Target, a metal-binding protein from Alphaproteobacteria: MAAPGVTVFVCVSCRDGGDADMRPGALLLEALRARLTERKLDIAVEPVECLAVCKRPATVAFAGDGKWTYVIGDLDGGVHVDELIDSAQSFAATDNGIVAWKDRPACFKKGVVSRTPPLR
Starting binder, a 63-residue minibinder: SFNYSDESDFKGVLNAIEIEDDDNLIEMIEDLIEDFKREGSPLIERLIITAIDVLIRRRRRRQ

Modelled complex:
Amino acid sequence: MAAPGVTVFVCVSCRDGGDADMRPGALLLEALRARLTERKLDIAVEPVECLAVCKRPATVAFAGDGKWTYVIGDLDGGVHVDELIDSAQSFAATDNGIVAWKDRPACFKKGVVSRTPPLR
Amino acid sequence: SFNYSDESDFKGVLNAIEIEDDDNLIEMIEDLIEDFKREGSPLIERLIITAIDVLIRRRRRRQ
């Protein structure tokens, strides 16, 4: 099986600073998986304990072989799920993980936290 | 689109200006100019100036 063009890592451990019992990433992961099923899309999605960006929950990372890894924060499972899926599809379609700015939905413009070069 | 008066949106775009490569930074500037034509906001003007300053700083480092 060929490596996927994107894996979406969802941080599930960070709490909302205003509500210690809320884990926005866990809610985002549930919403994301439900929506992928509804849309019949086969995008790789995996939980991760922390992406070290707990000041901007919820957070995800887009990764793929030979691609820049992008970390995106300030995501809301009630608002951004379709934009996030569209962003992941655009990322998957790139050779290097850099989606042209004009092709990004708002969540992938205003939420960018960092980018890390590919290992090779 | 963005609400540039929202602190979170403004800081998000400002952070992206520092992160993105030159090709995307140029596209960001083009988008900011179009938004400025619609709104005329001083906040958008500041983002444009900041993005141009980043491009200038990067050019100087390559020399």
């Amino acid at each position: 099986m060929a490596a996927p063009g994107v894996t979406v890592f969802v941080c599930v451990s960070c709490r909302d600073g205003g509500d210690a019992d809320m884990r926005p990433g866990a809610l985002l992961l549930e919403a994301l998986r439900a929506r992928l099923t509804e849309r019949k899309l086969d995008i790789a999605v995996e939980p991760v304990e922390c992406l070290a960006v707990c000041k901007r929950p919820a957070t995800v990372a887009f990764a793929g072989d030979g691609k820049w890894t992008y970390v995106i924060g300030d995501l809301d499972g009630g608002v951004h799920v379709d934009e996030l899926i569209d962003s992941a599809q655009s990322f998957a379609a790139t050779d290097n993980g850099i989606v042209a700015w004009k092709d990004r939905p708002a969540c992938f413009k205003k939420g960018v936290v960092s980018r890390t070069p590919p290992l090779r | 689109s963005f609400n540039y008066s929202d602190e979170s949106d403004f800081k998000g775009v400002l952070n992206a200006i520092e992160i993105e490569d030159d090709d995307n930074l140029i596209e960001m500037i083009e988008d900011l100019i179009e938004d400025f034509k619609r709104e005329g906001s001083p906040l958008i003007e500041r983002l444009i100036i900041t993005a141009i300053d980043v491009l200038i700083r990067r050019r100087r480092r390559r020399q």

The site combined aromatic, greasy and basic features. On the target, W101, K102, A106, K109 and K110 lay in helices, Y70, V113, S114 and R115 in strands, and R56, I98, V99, A100, R104 and V112 in loops. The binder met them with its first two helices and nearby loops. Its F2 rested against A106, K109 and K110, while D9 formed a salt bridge with K110. Binder I19 covered V112 to R115, and E20 reached Y70, W101 and R104. On helix 2, N24 and E27 hydrogen-bonded to target backbone, M28 touched W101, and D31 paired with K109.

Every structure and every effect on binding below was computed, a plausible estimate from a prediction model that no experiment has checked.

### Mutant 1: S8→A + E20→D

These mutations, on helix 1 and in the loop after it, made the modelled interaction weaker, so the starting design remained the current lead. Binder S8 had only grazed target D74, and A8 had no steady contact. D20 kept E20's hydrogen bond to Y70 and salt bridge with R104 but no longer touched W101. Nearby, I19 lost V113 and R115. The shorter acid probably covered less of the tryptophan.

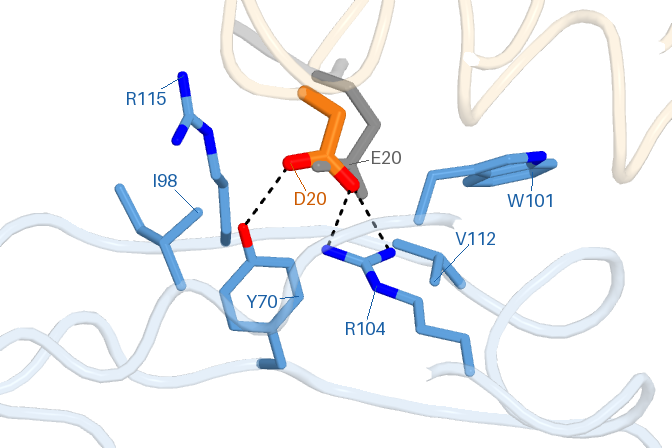
Close-up of E20→D, with the old side chain in gray, the new one in orange and target residues including Y70, W101 and R104 in blue. Here and below, any dashes link polar atoms that lie close in one sampled model; the text counts only contacts that most of the models share.

### Mutant 2: D9→Q + A16→W

With both mutations on helix 1, this mutant ranked far lower and was dropped. D9 had paired with target K110, and A16 had sat against W101. The model found no reliable placement for the mutant, so its new contacts can't be read. Glutamine has no charge to offer a lysine, and tryptophan is far bulkier than alanine; either change may have hurt.

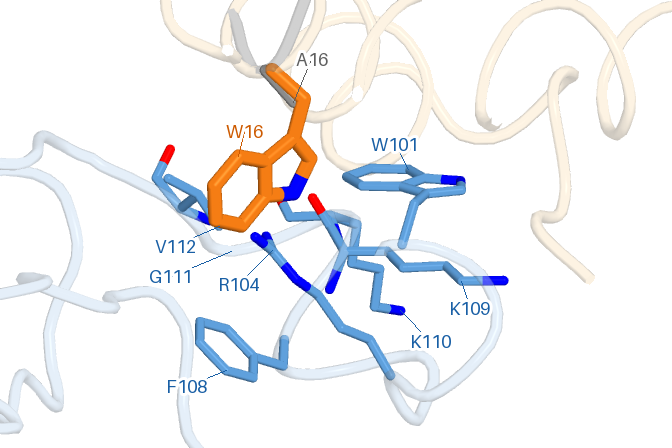
Close-up of A16→W, the variant laid onto the earlier design's pose, near target W101, R104 and K110.

### Mutant 3: I19→A + E27→R

The modelled interaction became much weaker, and the lead did not change. Binder I19, on helix 1, had covered V112, V113, S114 and R115, with a hydrogen bond from its own backbone to R115. On helix 2, E27 had bonded to the backbone of W101 and K102. No trustworthy pose emerged. Plausibly, alanine was too small to cover the strand, and arginine brought positive charge close to K102.

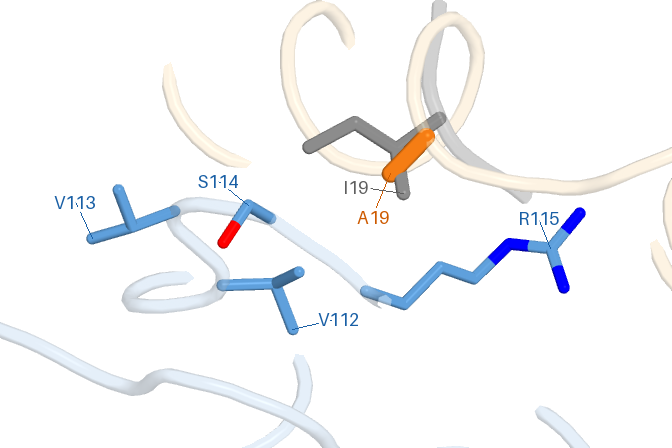
Close-up of I19→A beside target V112, V113, S114 and R115.

### Mutant 4: F2→L + D21→E

This pair, both in loops, ranked level with the current lead, and neither mutation was carried forward. L2 touched the same target residues as F2 had: A106, K109 and K110. D21 had only brushed I98 and R115, whereas E21 settled against I98. Leucine is also greasy, which may be why the swap was tolerated.

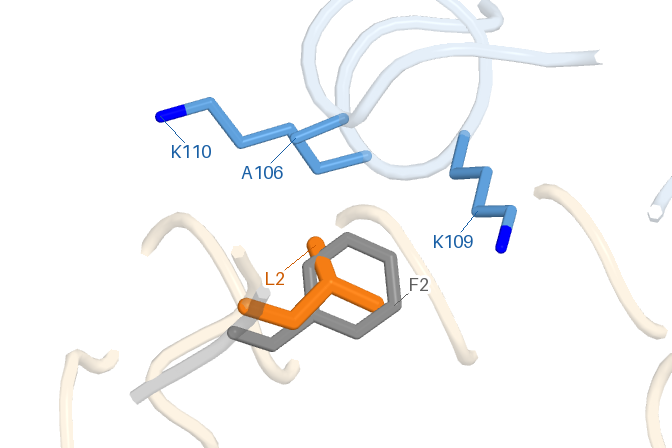
Close-up of F2→L with target A106, K109 and K110.

### Mutant 5: F2→L + N15→D + N24→H

Here the mutant ranked far lower, and the lead stood. Binder N15, on helix 1, had hydrogen-bonded to the backbone of V112 and V113; N24, on helix 2, had done the same with V99 and W101. The prediction gave no dependable pose. F2→L had just proved harmless alongside another mutation, so suspicion falls on the two asparagine changes, though nothing separates them.

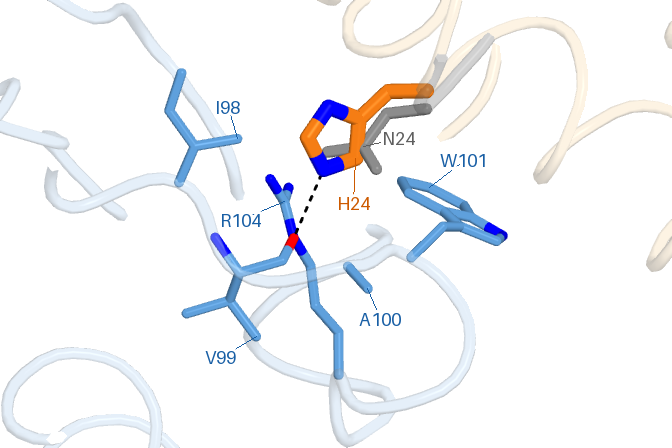
Close-up of N24→H near target V99, A100 and W101.

### Mutant 6: F2→Y + N24→T

The modelled interaction was weaker, and the lead was kept. Y2 still touched A106 and K109 but lost K110. T24 kept only its contact with target W101, giving up A100 and both backbone hydrogen bonds. Elsewhere, N15 and E27 each lost a backbone bond and E20 left W101, while E27 gained A100 and D31 gained packing against W101. Threonine's shorter side chain may not have reached as N24 did.

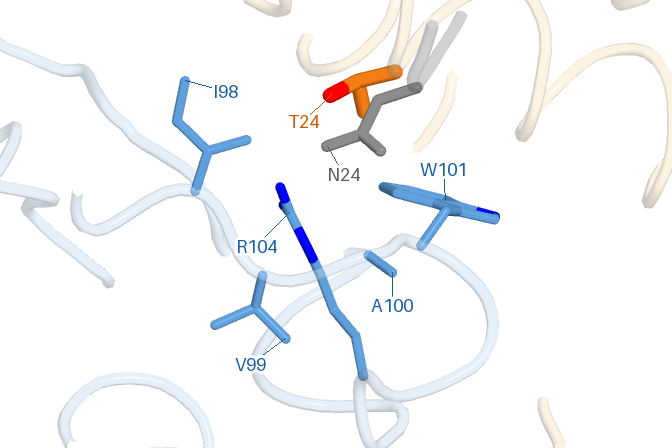
Close-up of N24→T with target V99, A100 and W101.

### Mutant 7: F2→V + E20→Q + D31→G

This combination ranked far lower and was set aside. E20 had held target R104, and D31 on helix 2 had held K109, both through salt bridges. The new pose was too uncertain to interpret. Two negative charges facing basic residues had gone, a likely cost, although F2→V could have contributed.

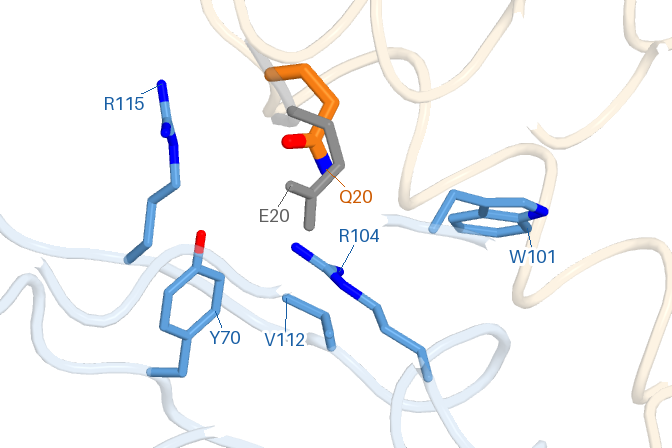
Close-up of E20→Q beside target Y70, W101 and R104.

### Mutant 8: E27→D + M28→F

These neighbouring helix 2 mutations gave a weaker modelled interaction, leaving the lead as it was. D27 still touched W101 but lost K102 and both hydrogen bonds to target backbone. F28 rested on W101, just as M28 had. E20, though not mutated, lost its contacts with Y70. Aspartate is shorter than glutamate, which may explain the missing bonds.

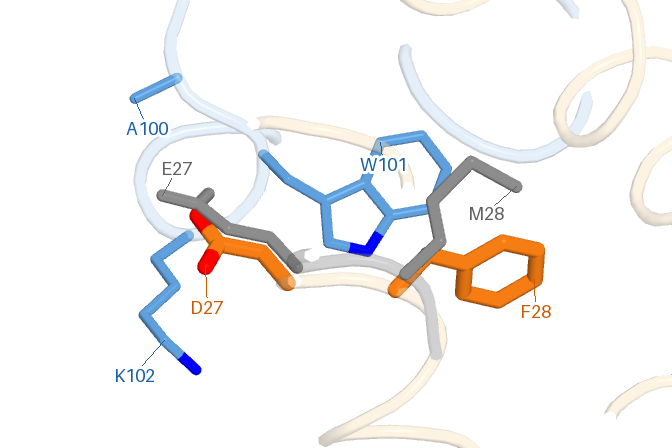
Close-up of E27→D + M28→F around target A100, W101 and K102.

### Mutant 9: A16→W + E20→Y + N24→W

Three large aromatics came in together, and the mutant ranked far lower; the lead survived. The residues they replaced had included a small one against W101 (A16), a salt bridge to R104 (E20) and hydrogen bonds to the backbone of V99 and W101 (N24). No confident placement was returned. Crowding and lost polar contacts are both plausible causes.

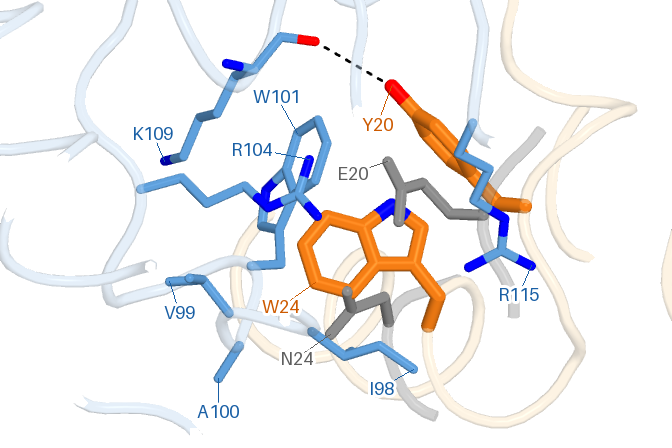
Close-up of N24→W + E20→Y near target V99, W101 and R104.

### Mutant 10: F2→L + E27→Q

This mutant ranked higher and became the current lead, carrying L2 and Q27 forward. L2 touched K109 and K110 but not A106. Q27 kept the hydrogen bonds to the backbone of W101 and K102, along with the contact with K102, and lost packing against W101. Glutamine is close to glutamate in size and can still hydrogen-bond, which fits its being tolerated. The contacts do not show why the rank rose.

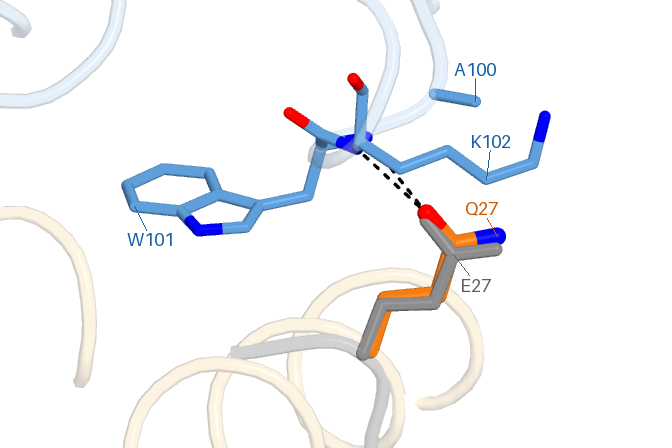
Close-up of E27→Q with target A100, W101 and K102.

### Mutant 11: E30→D + D31→E

With these two acid swaps on helix 2, the modelled interaction grew stronger, so D30 and E31 joined the lead. Position 30 had no steady target contact before or after. E31 kept the salt bridge with K109 and hydrogen-bonded to W101, where D31 in the previous lead had only packed. The longer acid may have suited this spot, but the two mutations were not tested apart.

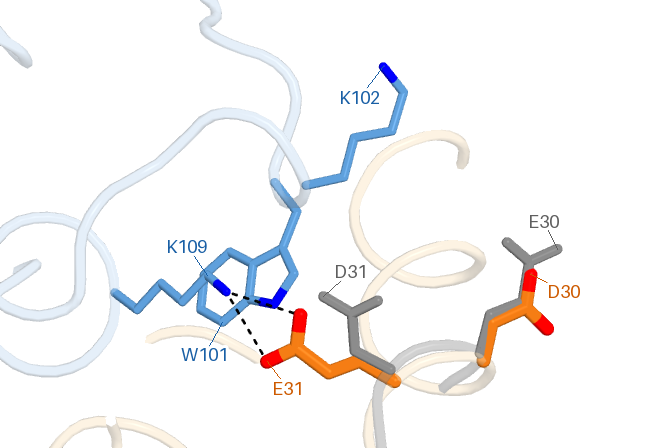
Close-up of D31→E + E30→D near target W101, K102 and K109.

### Mutant 12: L2→A + Q27→K + M28→L

This one ranked far lower, and the lead was unchanged. A2 merely grazed K109. K27 touched W101 but lost K102 and both backbone hydrogen bonds, while L28 stayed on W101 as M28 had. N3 gained a hydrogen bond from its own backbone to K110 and D9 packed there, but I19 lost V113 and R115, and D21 lost I98. Lysine's positive charge was probably unwelcome beside K102.

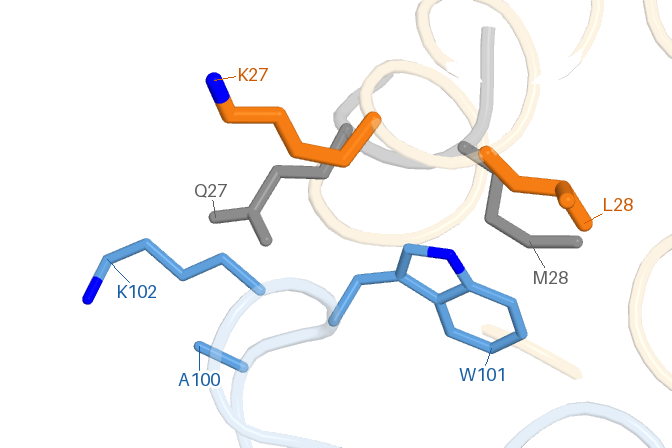
Close-up of Q27→K + M28→L around target A100, W101 and K102.

### Mutant 13: E20→L + Q27→M

Two greasy side chains replaced polar ones, and the mutant ranked lower than the lead, which stayed. L20 kept W101 but lost Y70 and the salt bridge with R104. M27 touched A100, W101 and K102, yet its hydrogen bonds to target backbone were gone. L2 gained A106 and V13 gained K110, while N15, A16 and D21 lost contacts. Extra greasy contact apparently did not repay the polar losses.

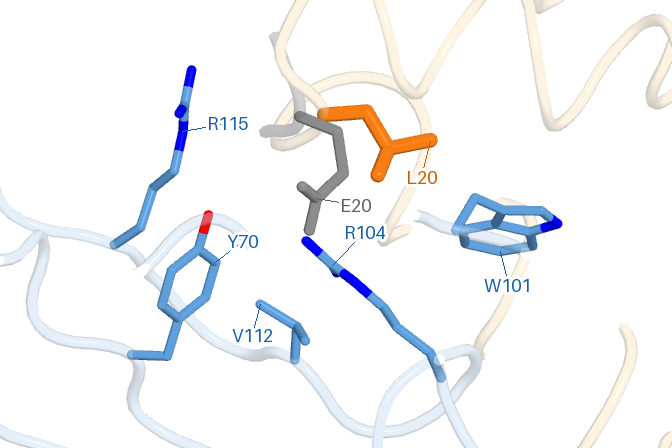
Close-up of E20→L with target Y70, W101 and R104.

### Mutant 14: Y4→F + D21→T + L43→H

The modelled interaction became stronger, and F4, T21 and H43 entered the lead. Positions 4 and 43, in a loop and on helix 3, had no steady target contact either way. T21 rested against I98, as D21 had. L2 regained A106, and V13 gained W101 and K110. These extra contacts fit the result, but the changed side chains do not explain it directly.

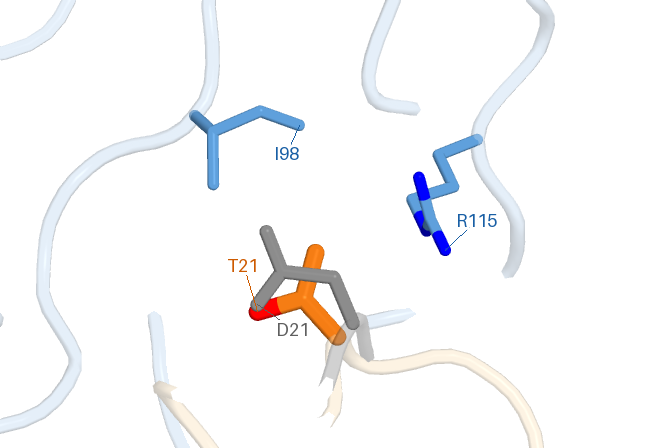
Close-up of D21→T beside target I98 and R115.

### Mutant 15: L2→E + N15→F

This mutant ranked far lower, and the lead held. E2 touched only K110, losing A106 and K109, and no salt bridge appeared despite its charge. F15 packed against V113 but gave up N15's hydrogen bond to the backbone of V112. I19 also lost V113 and R115, though D9 gained packing on K110. Phenylalanine's side chain cannot replace asparagine's hydrogen bond, a likely part of the loss.

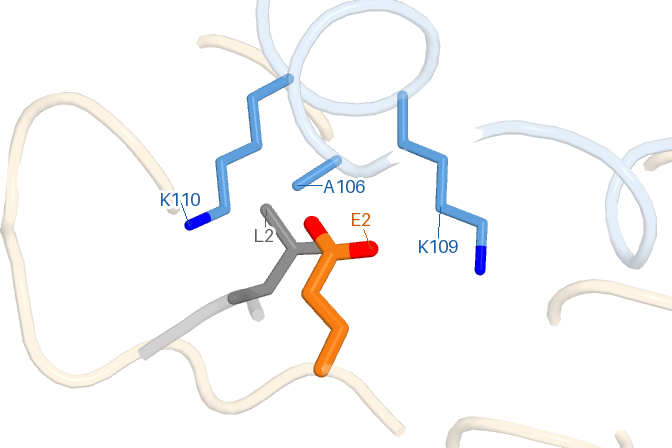
Close-up of L2→E with target A106, K109 and K110.

### Mutant 16: G12→V + I19→M

Both mutations sat on helix 1, and the modelled interaction was far weaker; the lead did not move. Position 12 made only glancing contacts throughout. M19 kept its own backbone's hydrogen bond to R115 and still touched that residue, but lost V112, V113 and S114. L2, V13 and A16 also lost contacts, against small gains by D9 and Q27. Methionine, though greasy, apparently covered the strand less well.

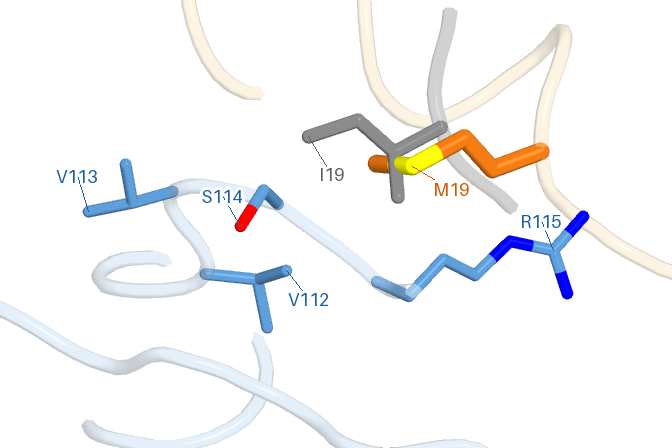
Close-up of I19→M beside target V112, V113, S114 and R115.

### Mutant 17: A16→I + E20→L + Q27→K

This mutant ranked far lower, so the lead was retained. A16 had touched W101, E20 had bridged to R104, and Q27 had bonded to the backbone of W101 and K102. No reliable pose was available to show what replaced those contacts. Lost negative charge at 20 and added positive charge at 27 both ran against a basic surface, a reasonable but unproven explanation.

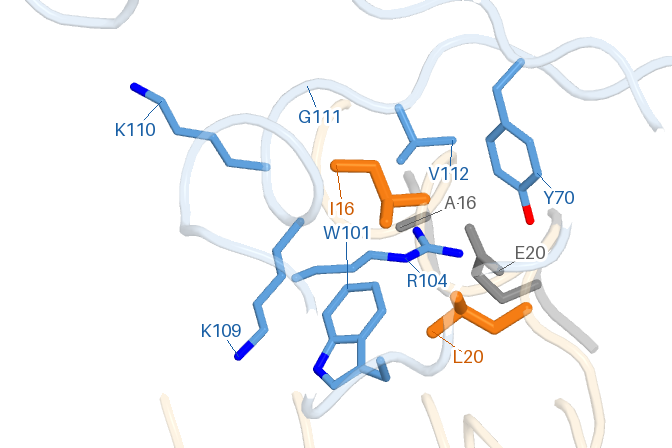
Close-up of E20→L + A16→I, the variant laid onto the earlier design's pose, near target Y70, W101 and R104.

### The final design and its lessons

The overall best was the lead from mutant 14, predicted to rank far higher than the start: SLNFSDESDFKGVLNAIEIETDDNLIQMIDELIEDFKREGSPHIERLIITAIDVLIRRRRRRQ

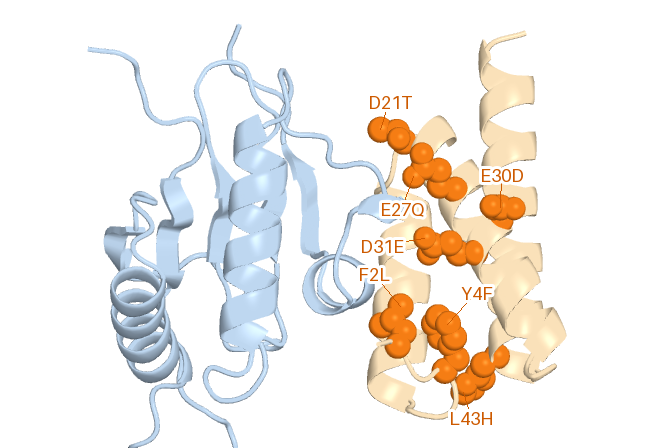
The whole final complex, with the target in pale blue, the binder in pale orange and side chains that differ from the start as orange spheres.

The predictions favored acids facing the target's basic residues: E20 for R104, E31 for K109 and probably D9 for K110. At 20, every replacement tested ranked lower, even aspartate. Position 27 favored glutamine, which hydrogen-bonded to target backbone; lysine and arginine appeared only in much weaker mutants. N15 and N24 seemed best left as asparagines, and A16 small against W101. I19 suited the V112–R115 stretch better than alanine or methionine did in their pairings. Position 2 accepted leucine or phenylalanine, while alanine, valine and glutamate came with large losses. M28 was best kept, though its replacements were never isolated. Most mutations were tested in company, so these remain preferences of the model, not proven rules.